# An antibody Fv against an acidic and aromatic helical surface

The chemical problem at this site is that carboxylates lie right beside aromatic rings on a largely helical surface, so a binder must cover the rings without stranding the charges. The target is a dinitrogenase iron-molybdenum cofactor biosynthesis domain-containing protein from Desulfovibrio, possibly just one domain of it.

Target sequence: MKKILIALHGDEVSPRFDQTGEAWIGTIHDGAIMRRRNVVLPQASSEGLCHLAVTEGVDAIVCGGIEDEFYQYLHWKRITVYDNVIGPMEQVAQAYMEGSLAAGAVFTEGEQP

Starting Fv: VH: QVQLQQPGTDLVKPGASVKLSCKASGYTSTSLMIHWVKQRPGQGLEWIGNIFTSLDETNQNEKFKNKATLTVDKSSSTAYMHLSSLTSEDSAVYYCAIYKSRLLYWGQGTTLTVSS VL: DIVMTQSQKFMSTSVGDRVSVTCKASQNVGYFHAWYQQKPGQSPKALIYSASNLASGVPDRFTGSGSGTDFTLTISDVQSEDLTEYFCEQDENGLLTFGGGTKLEIK

A model of the two together, with the target as the first chain:
Amino acid sequence: MKKILIALHGDEVSPRFDQTGEAWIGTIHDGAIMRRRNVVLPQASSEGLCHLAVTEGVDAIVCGGIEDEFYQYLHWKRITVYDNVIGPMEQVAQAYMEGSLAAGAVFTEGEQP
Amino acid sequence: QVQLQQPGTDLVKPGASVKLSCKASGYTSTSLMIHWVKQRPGQGLEWIGNIFTSLDETNQNEKFKNKATLTVDKSSSTAYMHLSSLTSEDSAVYYCAIYKSRLLYWGQGTTLTVSS
Amino acid sequence: DIVMTQSQKFMSTSVGDRVSVTCKASQNVGYFHAWYQQKPGQSPKALIYSASNLASGVPDRFTGSGSGTDFTLTISDVQSEDLTEYFCEQDENGLLTFGGGTKLEIK
């Protein structure tokens, strides 16, 4: 099983890691979502989002722009970072389950990364 | 634009302790991941550890766990490395560095000499 | 724990030549690899990050290649200022390790 956190702004990947107030957390097994939930952060902060990712034990995080220091911190915690991702959360989650998600991916409705 | 300022030299006696400084300037972020690296002549570069100022977390090479203590003074943007129980093996150049764009950006180094 | 080996401590070359410096990791580091240049009495200067990306301000005669365990820094059209020391580095697990260095000398 793999656990993934997607930083949210509305229904899309949050463009700024440091301004993320909500996260989607999914547990994935054999290309299917076994559990999913949204988490609202008390306030948007890179520190809070990193704390959530670590305490939830996620294997990966998906976000937009992230400061180098927080990227390196997540890397040190053995969390795979897919940064500079743009698009609807559901398409991103699908790409991750298919093994096709890469950093810098841009999704528009009906297109592949 | 980030500048890391380190004192050029420090001379200390065996058995003493020393606190090496690394002052960061020219940056707009309130968070830093500051690395420390030791270089002895002919022995290459050894990573000592790092400190992430925003989360007050450190990560250290086990070789230096009982030798070096890493701290930061956020009010002065200065990182410190405290070296204890100094011996001649501790004579080296000590660099601080920060990651920026997946590269280390290095200070000029402090040459520490442990001698009677 | 990850040992970085630069098997040649010294390499002889001439201005205008093409030279390749090798680095082997003891385990797979993916693309978490960098090259640094160090001149006598100076701190290391970044050349290559993420195995193959050229650092800002570095001449394009420097090329990084490889992934996983085998990495190469290639210098085309060697200049006199390139006759100095080169280190590889990995950060795959956040515990940085460096190669022992390779010094380029005039032939």

Numbering is sequential along each chain. Binder residues carry VH or VL, and unprefixed residues belong to the target. All structures and effects on binding are a prediction model's plausible estimates, and none has been measured.

At the start, CDR-H2 lies across E47, E69, F70 and Y73, CDR-H3 meets D68, Y71 and Q72, and VL contacts H75 and R78. Each step mutates the reference, the best design so far, and is compared with it.

## The loops around the helical face

Step 1 combines VH L55W + R102G. The leucine rests on E47 and Y73, the arginine on Y71. The change is predicted to be tolerated, with no real gain, so the reference stays. The tryptophan also reaches H51, the glycine only grazes D68, and the pose shifts, losing backbone hydrogen bonds to D68 and H75. Gains and losses may cancel.

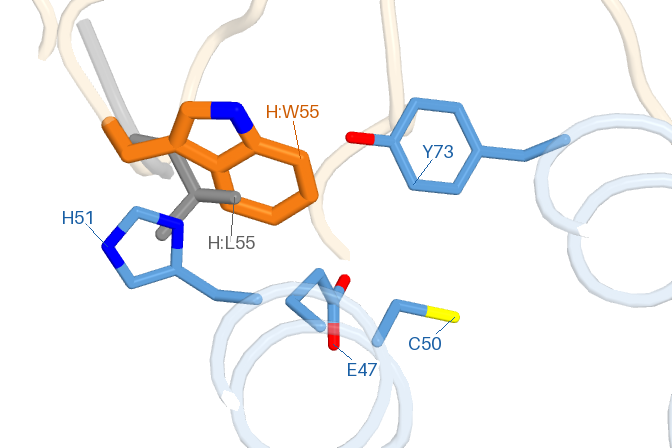
VH L55W near E47, C50, H51 and Y73, with the old binder laid onto the new pose; in close-ups the old side chain is gray, the new one orange and target residues blue. In every panel, a dashed line is a polar contact in that particular model; the text goes by what most predictions agree on, which may be fewer bonds.

In step 2, VH S54M + VL G94F replace a serine lying against E47 and F70 and a glycine that just brushes H75 and W76. The variant ranks far lower. No reliable pose emerges; one or both sites may lack room for the added bulk.

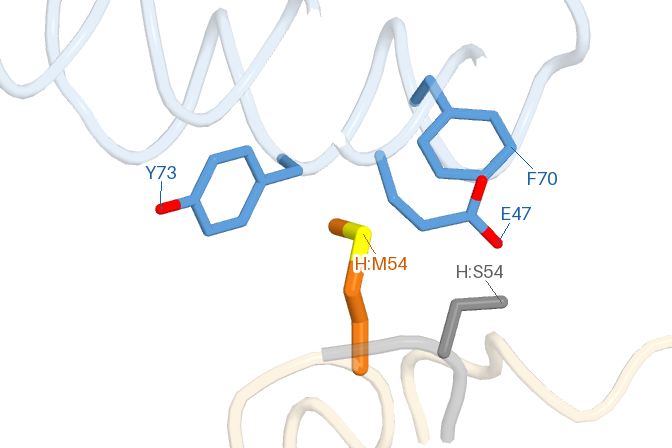
VH S54M with target E47, F70 and Y73.

Step 3, VH Y99F + VL G94W, changes the same glycine and a tyrosine that sits on Q72. The modelled interface deteriorates. The phenylalanine still meets Q72 and the tryptophan reaches W76 and R78, but VL D91 loses its backbone hydrogen bond to H75. Perhaps the indole displaces CDR-L3, though the missing hydroxyl could also matter.

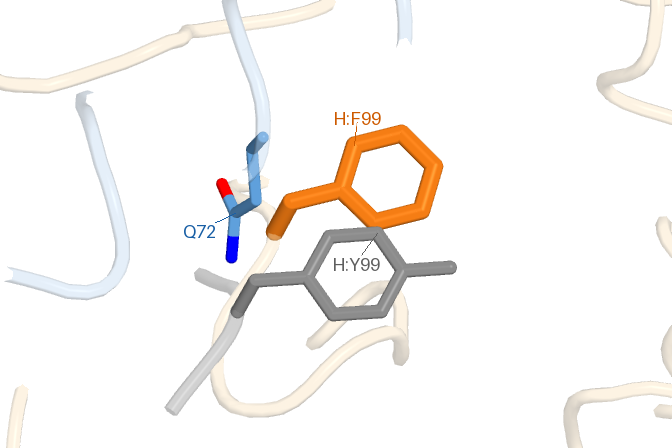
VH Y99F beside target Q72.

Step 4 brings VH S31I + Y99I, at residues touching F70 and Q72 respectively. This pair ranks lower. Both contacts survive and VH I31 adds E47, while VH F52 leaves E69. Branched hydrocarbon may suit these partly polar surroundings poorly, but neither mutation can be singled out.

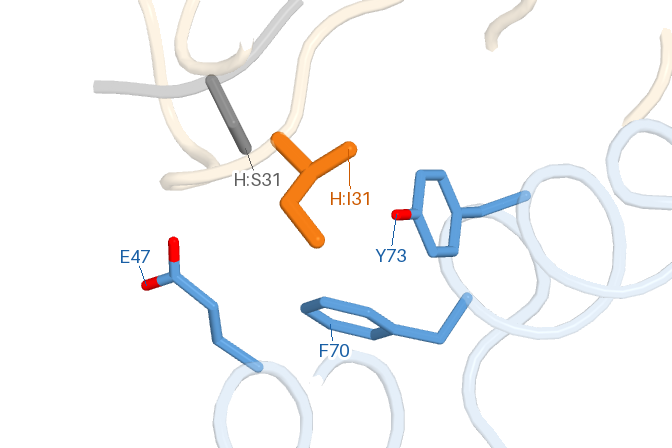
VH S31I near E47, F70 and Y73, with the old binder laid onto the new pose.

Step 5 is VL F32V alone, at the CDR-L1 ring that lies against H75. It is predicted to be damaging. Valine makes no lasting contact with the target, presumably because it is too short to reach the imidazole.

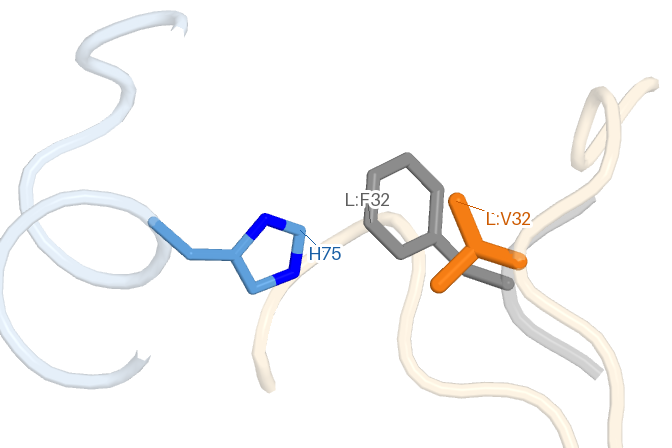
VL F32V and target H75.

## The CDR-H2 tip and the Y71–H75 flank

Step 6, VH S54A + L55D, alters the neighbours that together cover E47, F70 and Y73. The modelled interface deteriorates sharply. The Fv has no dependable placement, and the aspartate is my suspect, since it would bring negative charge up to E47 while removing nonpolar cover from Y73.

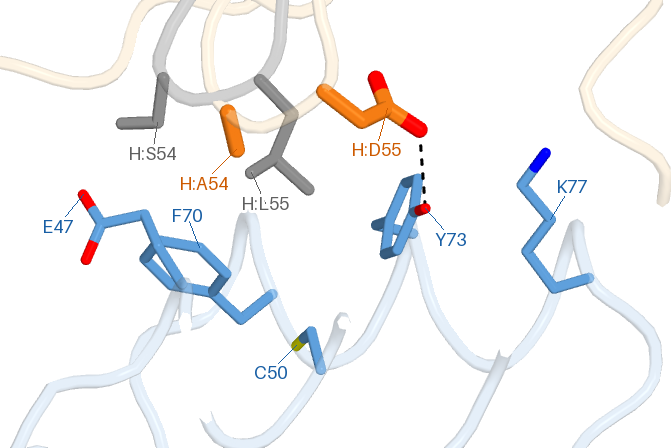
VH L55D + S54A with E47, C50, F70, Y73 and K77.

Step 7 takes that leucine off E47 and Y73 with a single mutation, VH L55H. The design ranks lower. Again the pose is uncertain, so any explanation is tentative, but an imidazole may be too polar for this patch.

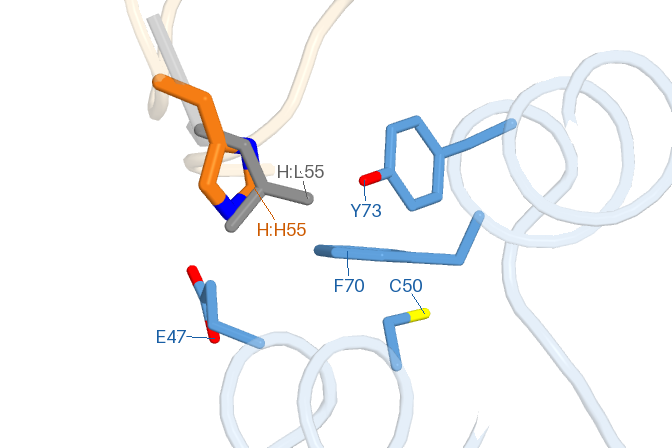
VH L55H near E47, C50, F70 and Y73, with the variant laid onto the earlier design's pose.

In step 8, VH K100I + VL D91S replace a lysine at the fringe of D68 and an aspartate whose hydrogen bond to H75 involves backbone. The prediction is that the pair is damaging. Serine keeps that bond, and isoleucine finds no steady partner. The contacts explain little, although losing a positive charge near an acidic surface could contribute.

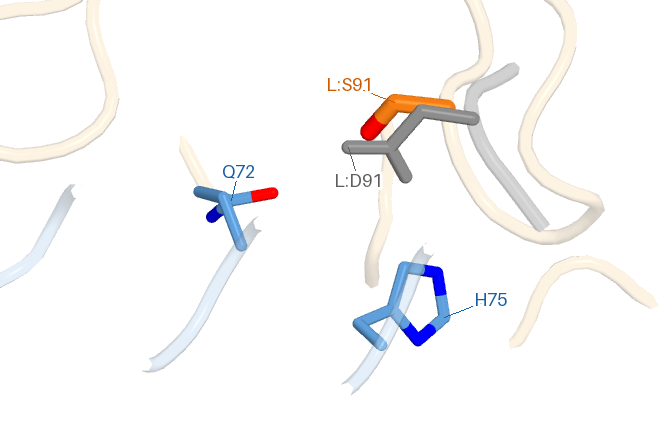
VL D91S with target Q72 and H75.

Step 9 is VH L55F + S101N, changing the leucine on E47 and Y73 and a serine with a backbone hydrogen bond to D68. The modelled interface improves, and this becomes the reference. Asparagine preserves the bond, while phenylalanine adds C50 and F70 to the leucine's contacts. A flat, nonpolar ring plausibly fills this patch better, though the two mutations are not separated.

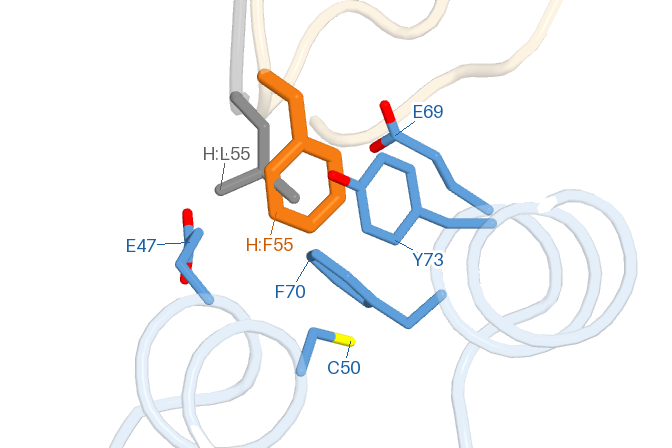
VH L55F among E47, C50, E69, F70 and Y73.

Step 10, VH Y99L + VL F32W, swaps the rings lying on Q72 and H75. It ranks below the new reference. Leucine retains Q72 and tryptophan spans Y71 and H75, but VH F52 leaves Q72 and the VL D91 backbone bond to H75 disappears. The larger ring may disturb its neighbours, or leucine may be a poor substitute for tyrosine.

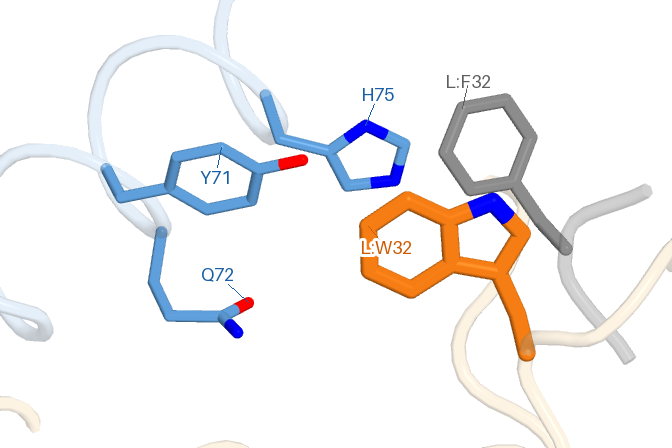
VL F32W with target Y71, Q72 and H75.

## CDR-H2 along E69, F70 and Y73

Step 11, VH F55Y, adds a hydroxyl to the ring contacting E47, C50, F70 and Y73. That is predicted to be damaging. Tyrosine hydrogen-bonds to the E47 backbone but gives up C50 and F70, and neighbouring contacts rearrange. Satisfying the hydroxyl seems to draw the ring out of its nonpolar seat.

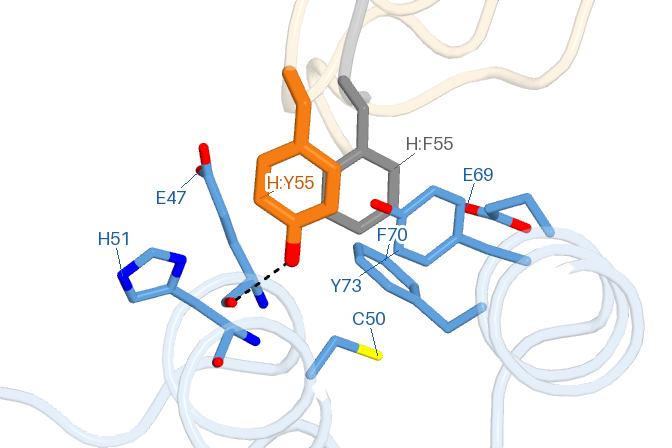
VH F55Y with E47, C50, H51, E69, F70 and Y73.

Step 12 pairs VH F52H + K100R. In this reference the phenylalanine spans E69, Q72, Y73 and W76, while the lysine scarcely meets D68. The variant ranks much lower. Histidine bonds to the E69 backbone and touches F70 and Y73, and arginine forms a salt bridge with E69. These polar gains apparently cannot replace the ring's reach to Q72 and W76, or the VL E92 salt bridge to R78, which also goes.

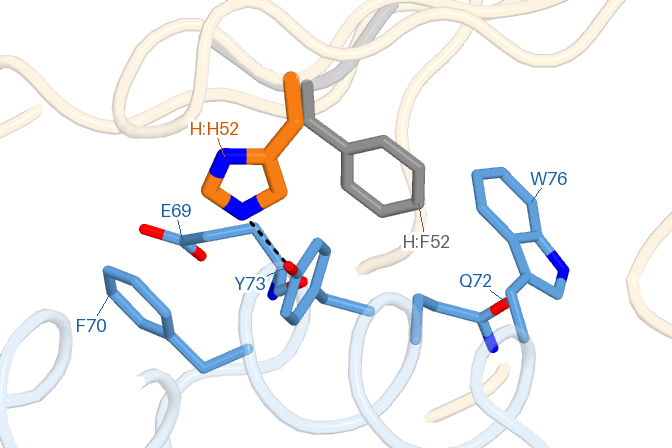
VH F52H with E69, F70, Q72, Y73 and W76.

In step 13, VH F52R + T53N change that same ring and a threonine with a backbone hydrogen bond to E69. The modelled interface deteriorates badly. Arginine keeps only Y73, asparagine makes no steady contact, and the pose shifts. With step 12, this suggests that the phenyl ring helps seat the loop, although both tests include a second mutation.

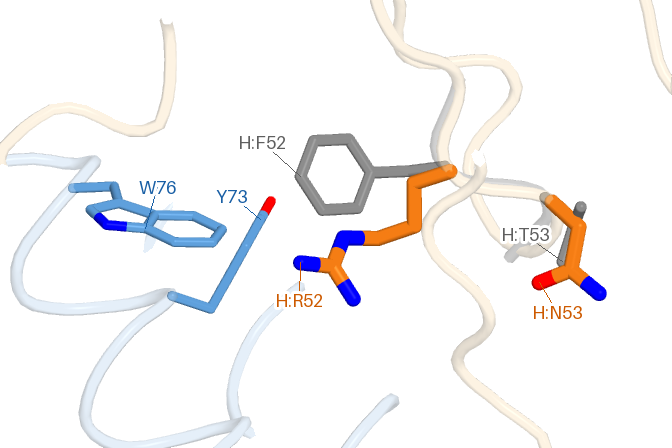
VH F52R + T53N near Y73 and W76, with the old binder laid onto the new pose.

Step 14 isolates VH S54A. The serine now touches E47 and F70 and hydrogen-bonds to E69, partly through backbone. The mutation is predicted to be tolerated, ranking about level, and is not carried forward. Alanine retains only F70, but VH S29 picks up a hydrogen bond to E69, perhaps compensating. This points to the aspartate as the problem in step 6, albeit on a different background.

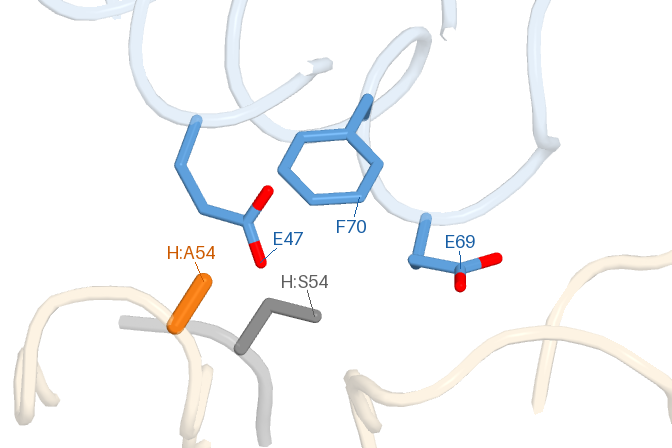
VH S54A with target E47, E69 and F70.

Step 15 is VH T53S + T58A. The first threonine makes the backbone bond to E69; the second has no consistent target contact. The design ranks far higher and becomes the reference. Serine keeps the bond, alanine makes no steady contact, and VH W47 meets W76 while VH E57 lets go of Y73 and W76. The contacts do not explain so large a gain. Removing two β-branched residues might let the loop settle more comfortably.

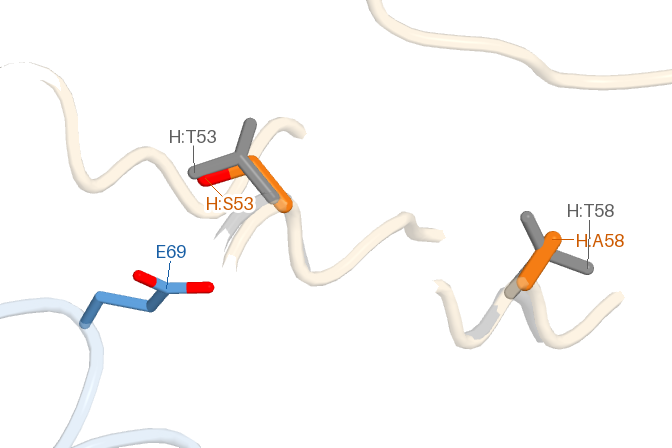
VH T53S + T58A with target E69.

## CDR-H1 over E69 and Q72

Step 16, VH M33S, shortens a methionine that lies against E69 and Q72. This is predicted to be advantageous, and the reference takes it on. Serine stays against E69 and hydrogen-bonds to Q72, as VH H35 now does too. VH E57 regains its bond to Y73 and its contact with W76, which VH W47 leaves. A small hydroxyl probably gives the glutamine amide both room and a partner.

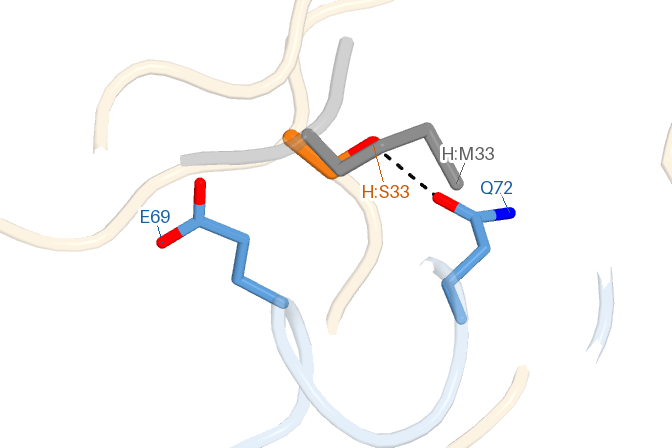
VH M33S with target E69 and Q72.

Step 17 combines VH L32D + A58F, at a leucine with a backbone hydrogen bond to E69 and an alanine at the margin of W76. The result ranks lower. Aspartate loses the bond, phenylalanine still only skims W76, and VH Y99 leaves Y71. Repulsion from D68 and E69 is a plausible cause, though the added ring may share the blame.

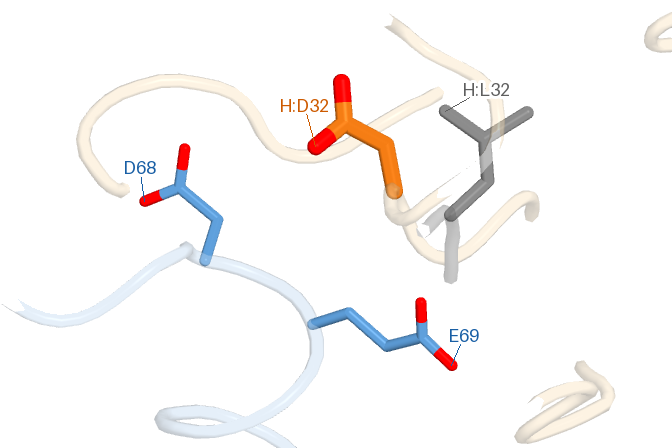
VH L32D near target D68 and E69.

## The interface as a whole

The best design comes from step 16 and carries VH M33S + T53S + L55F + T58A + S101N, with VL unchanged. It ranks far higher than the start, and its predicted interface is confident.

Final Fv: VH: QVQLQQPGTDLVKPGASVKLSCKASGYTSTSLSIHWVKQRPGQGLEWIGNIFSSFDEANQNEKFKNKATLTVDKSSSTAYMHLSSLTSEDSAVYYCAIYKNRLLYWGQGTTLTVSS VL: DIVMTQSQKFMSTSVGDRVSVTCKASQNVGYFHAWYQQKPGQSPKALIYSASNLASGVPDRFTGSGSGTDFTLTISDVQSEDLTEYFCEQDENGLLTFGGGTKLEIK

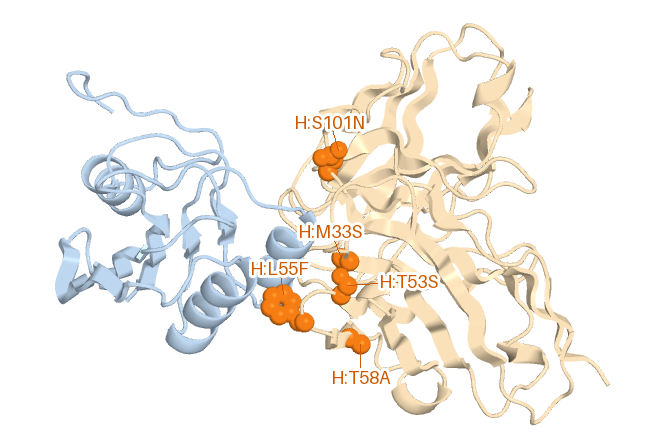
The whole final complex, target pale blue and binder pale orange, with side chains that differ from the start as orange spheres.

The predictions favor nonpolar rings on the aromatic face: VH F55 among E47, C50, F70 and Y73, and VH F52 across E69, Q72, Y73 and W76. On the flank they favor keeping VL F32 on H75 and VH Y99 against D68, Y71 and Q72, although the tyrosine is only ever changed in pairs.

Around the rings, the modelled preference is for small residues and hydrogen bonds. VH S33 and VH H35 engage Q72, while VH L32, VH S53 and VH S54 hold E69 through backbone bonds. Serine at VH 53 with alanine at VH 58 is favored as a pair, and alanine is acceptable at VH 54. Backbone bonds also join VH N101 to D68 and CDR-L3 to H75. Complementary charges line the rim, with VH E57 at K77, VL E92 at R78 and VH R102 at D83.

The predictions argue against polar replacements at VH 55 and a short side chain at VL 32. More tentatively, since the evidence comes from paired mutations, they disfavor polar residues at VH 52, bulk at VH 54 or VL 94, and new carboxylates facing E47 or E69. On this surface, an extra hydrogen bond or salt bridge is not expected to repay the loss of a well-seated ring.